The binder covers a mostly helical surface of a bacterial SpoVT-AbrB domain-containing protein, where leucines and other nonpolar side chains lie among charged ones. The binder is a 72-residue helical minibinder.

Target sequence: MSKFVSPTVRGQVTIPTDVRKKLQITPKTKFKVYVEDNKVVFEPVSTIDLLLRDLENEARAKGYTREELEKEIDTVREKLMNELY

Starting binder sequence: HSYVNSMAQLIVILRKMKGAGPNVQKAVRLLREIIRNADSPELKKLARKALRVLREKFGIPPTAEEEAEEAQ

Structure prediction before any mutation:
């Protein structure tokens, strides 16, 4: 069941309570905000991905290339996936 | 699905950077927090496996709870 919300003059929008409960949104939640198909999208960003972004910036500053990392990442990914199935 | 890729990237990057101590500790806390608080059993299982891999790579001792879970 959809709800109608209007932004304030400054563009503030209240996320409805049922939406906040369903996605477990709290004041600590961070969103990536963008336009998709004429929609405003608020996509929650996981804390793992936030940490990864900071670490990738540090690795790039130290001269690691993505190619060097990708093969090792694939190996670890397979190890994690095989143990799940 | 995307969690598997994110956790794999986390482990590899931390290893390549020789485990900059604060970042390894932050990753361990994050994984333990996921294990304690997440609703998804699959996410918890993944986080436990990622945490075990991370602890082994960096020589971090397990908690008593983690030892019990790994002995199963």
């Amino acid at each position: 069941m959809s709800k109608f919300v209007s932004p304030t003059v400054r563009g503030q929008v209240t996320i409805p309570t049922d939406v906040r409960k369903k996605l477990q949104i709290t004041p600590k939640t961070k969103f990536k905000v963008y336009v998709e198909d004429n929609k405003v999208v608020f996509e929650p960003v996981s804390t793992i991905d936030l940490l990864l972004r900071d670490l990738e910036n540090e690795a790039r500053a130290k001269g690691y290339t993505r190619e060097e990392l990708e093969k090792e990442i694939d190996t670890v990914r397979e190890k994690l996936m095989n143990e799940l199935y | 699905h995307s969690y598997v890729n994110s956790m794999a990237q986390l482990i590899v990057i931390l290893r390549k950077m020789k485990g900059a101590g604060p970042n390894v500790q932050k990753a361990v806390r994050l994984l333990r927090e996921i294990i304690r608080n997440a609703d998804s059993p699959e996410l918890k299982k993944l986080a436990r496996k990622a945490l075990r891999v991370l602890r082994e790579k960096f020589g971090i001792p397990p908690t008593a709870e983690e030892e019990a879970e790994e002995a199963q």

All structures and binding changes here come from a computational model that judges predicted interfaces, with nothing measured. Each mutant is made from, and ranked against, the best binder so far, called the working design. Mutations are always in the binder.

## Positions 14 and 45

Will the target be bound less tightly after L to H at position 14 and K to A at position 45? Yes, less tightly, by prediction. In the working design, L14 rests against target L55 and K45 against target L84. The mutant cannot be placed reliably on the target, and this pair alone cannot show which mutation is responsible. Neither is kept.

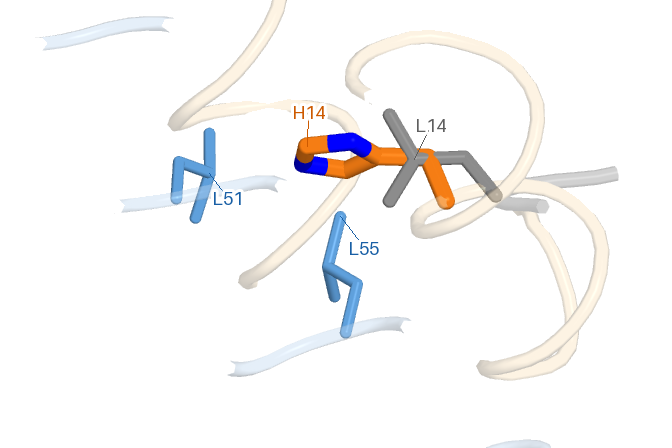
L to H at position 14, overlaid on the earlier pose near target L51 and L55, with the old side chain gray, the new one orange and target residues blue. Only one of the repeated predictions is pictured each time, with dashes for its possible hydrogen bonds; only those that persist from model to model count as bonds in the text.

## Positions 12 and 30

Does the mutant with V to Y at position 12 and L to I at position 30 gain or lose affinity? It loses predicted affinity and is set aside. Binder V12 sits against target E72, I73 and V76, while binder L30 meets target T47 and I48. Tyrosine may be too bulky for its site, but the mutant's pose is uncertain and the two effects are entangled.

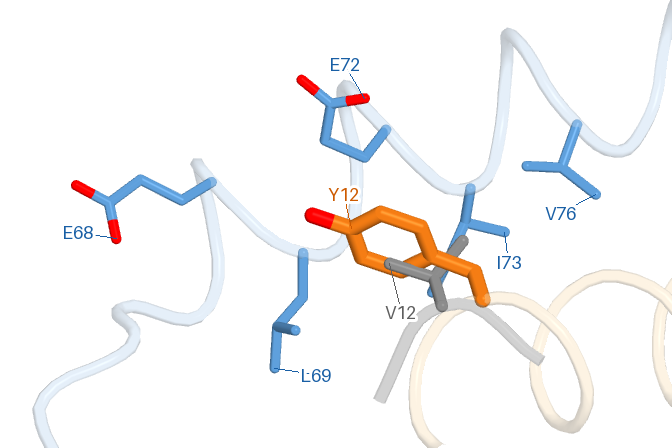
V to Y at position 12, with target E68, L69, E72, I73 and V76.

## Position 14

Should L to H at position 14, on its own, go into affinity maturation? No; it seems to undermine modelled binding even with binder K45 intact. Again no dependable pose emerges. Histidine is more polar than leucine and may suit neither the nonpolar surface of target L55 nor the binder's own packing.

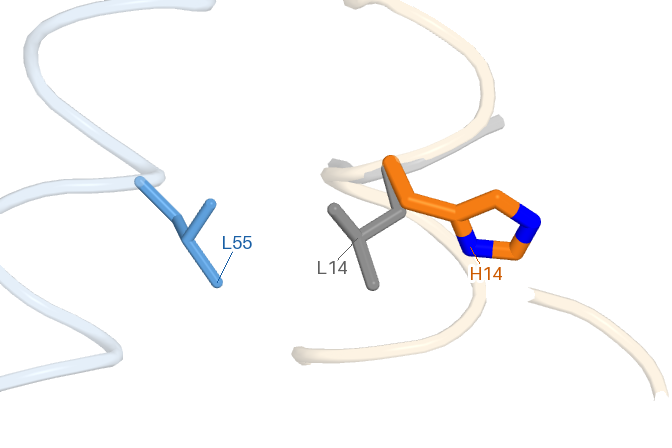
L to H at position 14, beside target L55.

## Position 4

What's the verdict on V to L at position 4? Neutral: predicted binding is about the same, so valine stays. Leucine keeps valine's contacts with target R77 and M81 and also reaches L80. Elsewhere, binder V53 meets target K79, while binder Y3 leaves target I48. The site appears to have room for a larger nonpolar side chain without rewarding it.

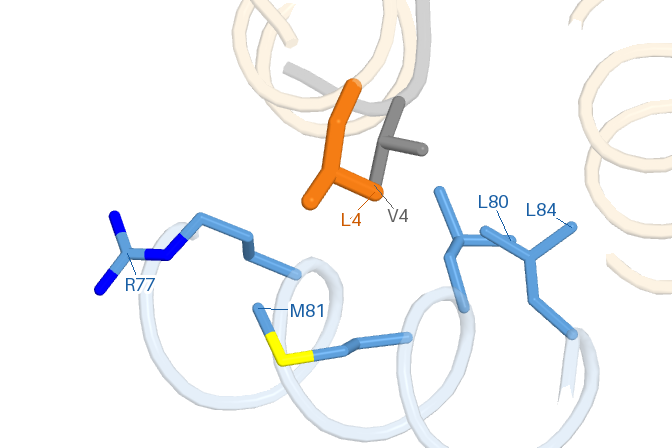
V to L at position 4, with target R77, L80, M81 and L84.

## Position 8

Does A to F at position 8 reduce the binder's affinity? Yes, computed affinity seems to decrease, and alanine stays. Binder A8, in the first helix, lies against target V76 and R77. The mutant has no trustworthy pose, but a likely explanation is that a methyl group lets the helices approach closely, whereas a phenyl ring wedges them apart.

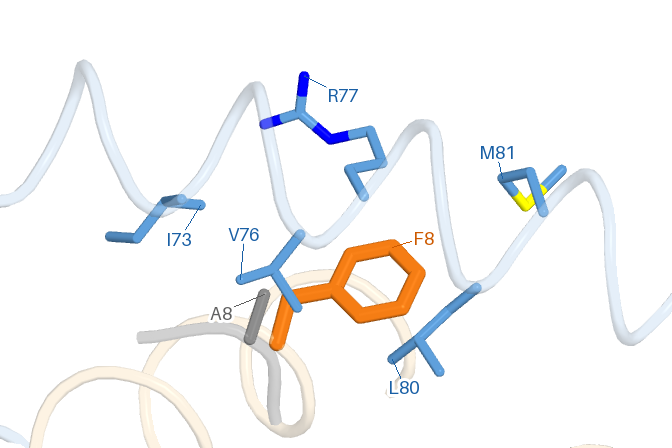
A to F at position 8, with target I73, V76, R77, L80 and M81.

## Position 12

Is V to Y at position 12, by itself, an upgrade or a downgrade? A predicted downgrade, so it is dropped. Valine's fit against target E72, I73 and V76 gives way to an uncertain pose. Tyrosine is thus enough to do harm without the mutation at position 30, probably because its ring crowds a site suited to a compact side chain.

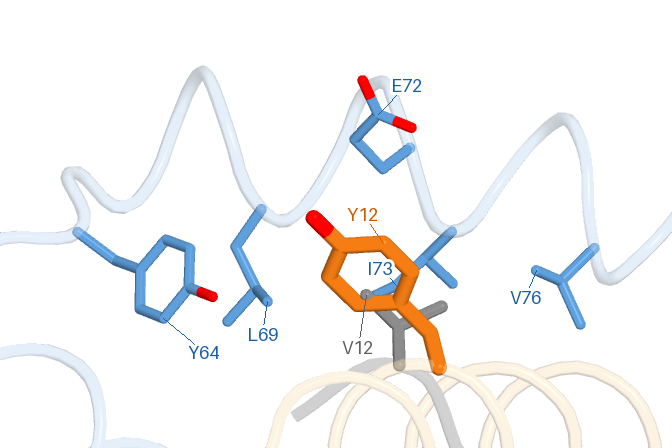
V to Y at position 12, with target Y64, L69, E72, I73 and V76.

## Position 3

Will the target be bound less tightly after Y to S at position 3? No, it is predicted to be bound more tightly, and this mutant becomes the working design. Tyrosine leans on target I48, whereas serine makes no lasting contact with the target. Binder K49 gains a salt bridge to target E83, and binder N5 trades its hydrogen bond to target R77 for packing. Removing the ring may let the binder settle better, though the local contacts do not explain the gain.

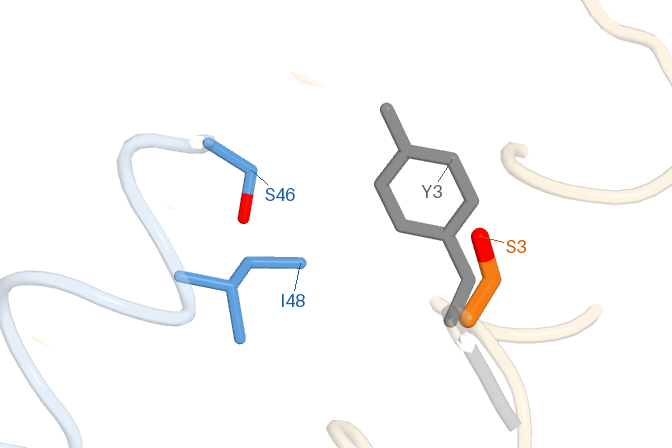
Y to S at position 3, near target S46 and I48.

## Positions 4 and 17

Is affinity gained or lost with V to A at position 4 and M to R at position 17? It is lost in the prediction, and neither mutation is kept. In the working design, V4 touches target R77, L80 and M81, and binder M17 touches target E58. Alanine may leave a gap, and arginine brings charge to a nonpolar position, but with no reliable pose and neither tested alone, the cause stays open.

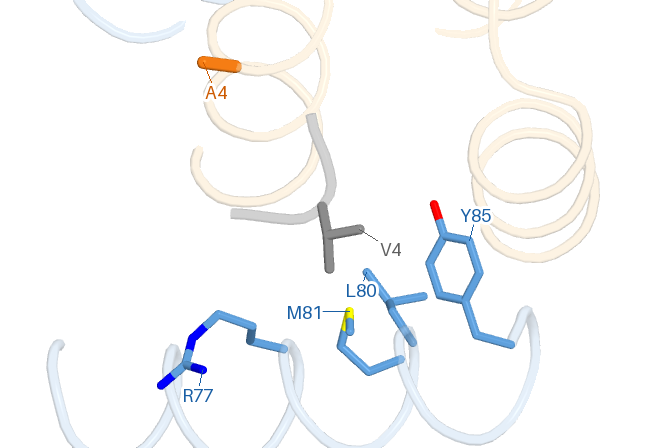
V to A at position 4, overlaid on the earlier pose, with target R77, L80, M81 and Y85.

## Position 43

Should L to S at position 43 be carried forward? No; it seems to weaken predicted binding. Neither side chain holds a contact with the target from this spot in the third helix. Binder L10, R15 and M17 gain contacts with target I48, E72 and L55, respectively, but binder K49 loses its salt bridge to target E83. Leucine may support the binder's fold in a way that small, polar serine cannot.

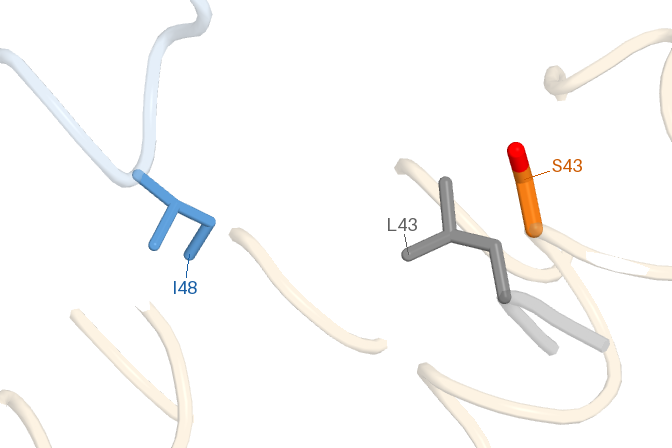
L to S at position 43, with target I48.

## Position 27

What's the verdict on A to P at position 27? Neutral, with computed binding essentially unchanged, and the working design stands. Alanine only grazes target L51, while proline meets target L84 in a different binding pose. Proline tends to disturb helices, so a similar ranking need not mean that the original interface survives.

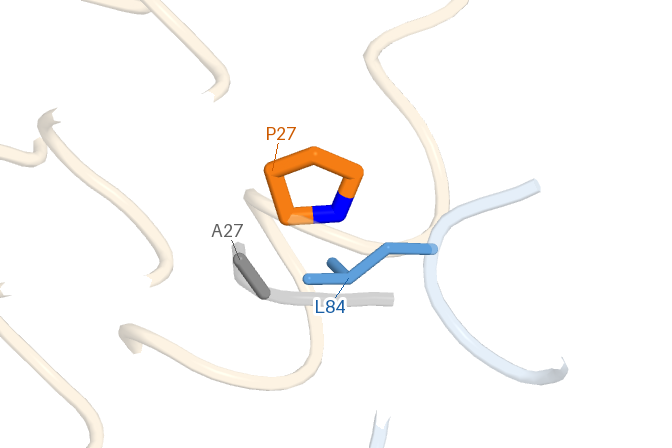
A to P at position 27, with the old binder overlaid on the new pose near target L84.

## Position 13

Does I to L at position 13 reduce affinity for the target? No, predicted affinity seems to increase greatly, making this the new working design. Leucine retains isoleucine's contacts with target L55 and E56 and adds L69. Binder M17 also reaches target L55, although binder S6 loses its hydrogen bond to target D49. Leucine is the same size but branches farther from the backbone, which probably fits better between the target's leucines and also suits a helix.

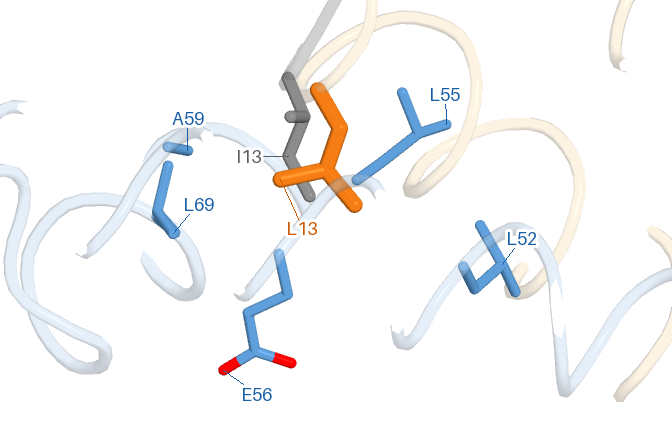
I to L at position 13, with target L52, L55, E56, A59 and L69.

## Positions 18 and 54

Is K to E at position 18, together with L to A at position 54, an upgrade or a downgrade? An upgrade in modelled binding, and both join the working design. Lysine scarcely reaches target K62, whereas glutamate lies against it; position 54 has no stable target contact before or after. Binder L13 gains target L52, and binder L14 leaves target L55. Reversing the charge near a lysine plausibly helps, but no salt bridge is seen there and neither mutation can be credited alone.

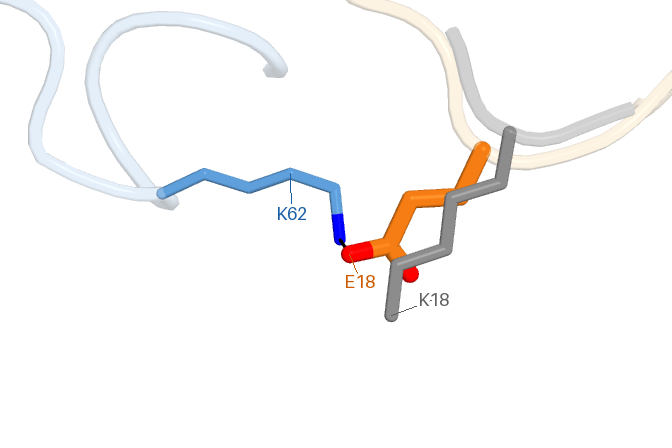
K to E at position 18, beside target K62.

## Position 4 again

Will the target be held less tightly after V to I at position 4? No, about equally tightly, the model predicts, so valine remains. Isoleucine preserves the contacts with target R77, L80 and M81 and extends to L84. As with leucine, the extra reach brings no clear benefit, suggesting that valine already supplies the useful packing.

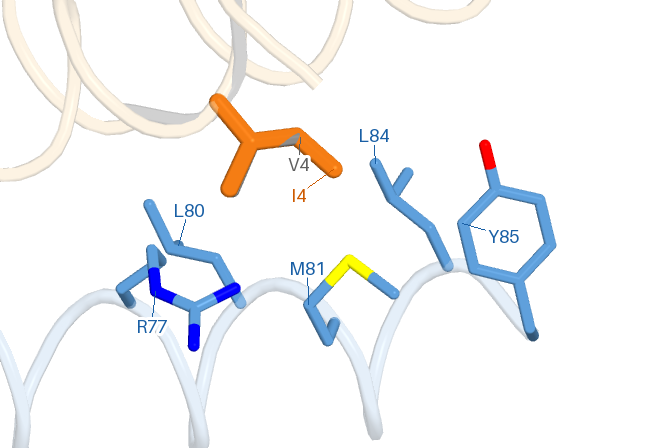
V to I at position 4, with target R77, L80, M81, L84 and Y85.

## Positions 16 and 26

Does the mutant with K to R at position 16 and K to I at position 26 gain or lose affinity? It loses a great deal of predicted affinity and is discarded. Binder K16 lies along target Y64 and L69 and forms a salt bridge with E72, while binder K26 just brushes target L51. The mutant sits differently: its R16 packs against and hydrogen-bonds to target Y85, and its I26 meets target E83. Losing the K16 interactions may be costly, but either mutation could drive the shift.

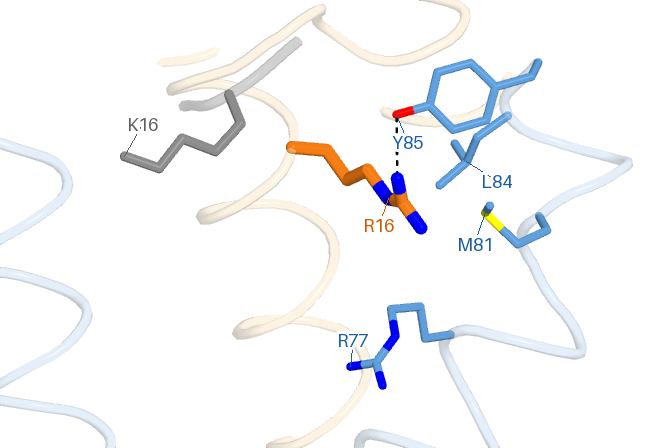
K to R at position 16, with the old binder overlaid on the new pose near target R77, M81, L84 and Y85.

## Position 12 again

Should V to M at position 12 go into affinity maturation? No; it appears to impair computed binding. Methionine keeps target E72 and I73 but exchanges V76 for L69, and binder L13 and K16 both lose touch with target L69. The longer side chain seems to displace its neighbours, which agrees with the crowding inferred for tyrosine.

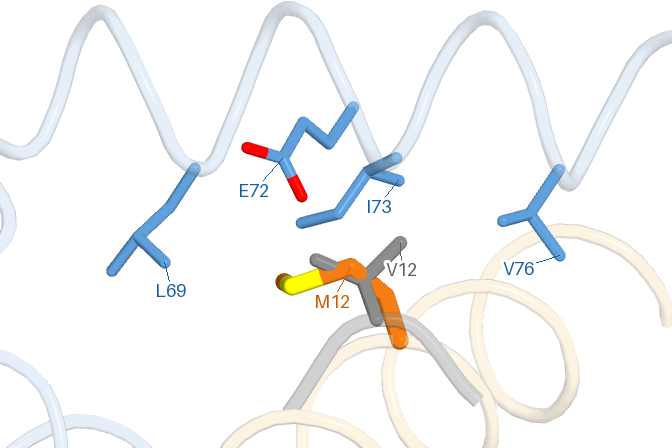
V to M at position 12, with target L69, E72, I73 and V76.

## Position 5

What's the verdict on N to Y at position 5? Neutral. Expected binding hardly moves, and asparagine stays. Asparagine rests against target R77 and hydrogen-bonds to it, whereas tyrosine lies on target I73. The new nonpolar contact may roughly offset the lost polar one.

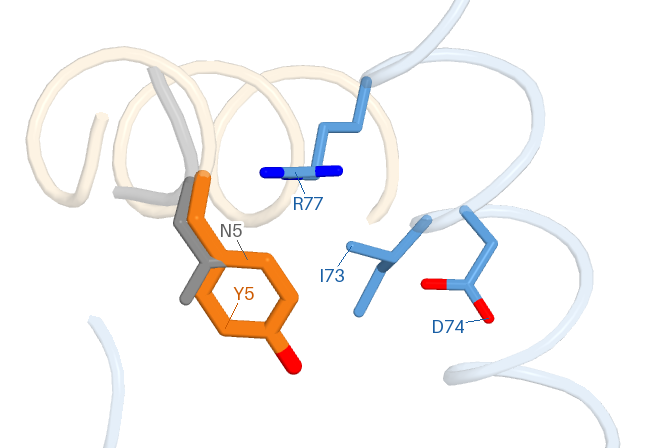
N to Y at position 5, with target I73, D74 and R77.

## The resulting design

The best design overall carries Y to S at position 3, I to L at position 13, K to E at position 18 and L to A at position 54. It is predicted to bind far better than the start, with a confidently modelled interface.

Final binder sequence: HSSVNSMAQLIVLLRKMEGAGPNVQKAVRLLREIIRNADSPELKKLARKALRVAREKFGIPPTAEEEAEEAQ

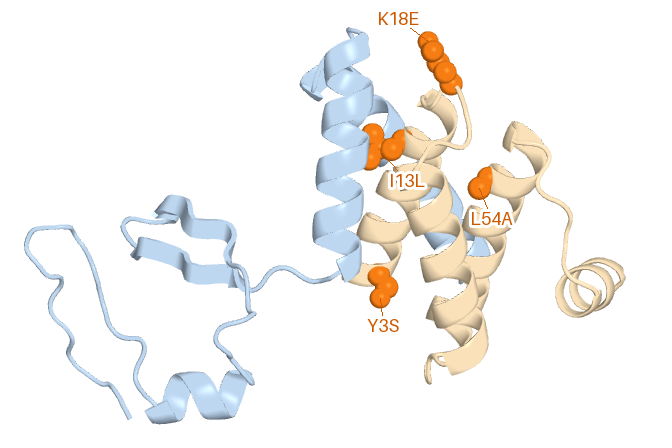
The whole final complex, with the target pale blue, the binder pale orange and the side chains that differ from the start as orange spheres.

## What this target wants

The predictions favor a closely fitting first helix: valine or a slightly larger aliphatic residue at position 4 against target R77, L80 and M81, small alanine at 8 against target V76 and R77, and compact valine at 12 against target E72, I73 and V76. Leucine at 13, spanning target L52, L55 and L69, gives the largest predicted gain.

Around this core, the favored design pairs binder K16 with target E72 and binder K49 with target E83. Serine is preferred to tyrosine at position 3. Glutamate at 18, beside target K62, is supported only in combination with alanine at 54.

The predictions disfavor bulky side chains at 8 and 12, histidine at 14, serine at 43, and the combinations of alanine at 4 with arginine at 17 and of arginine at 16 with isoleucine at 26. Added contact alone is not enough: a side chain seems to help when it fits without dislodging its neighbours.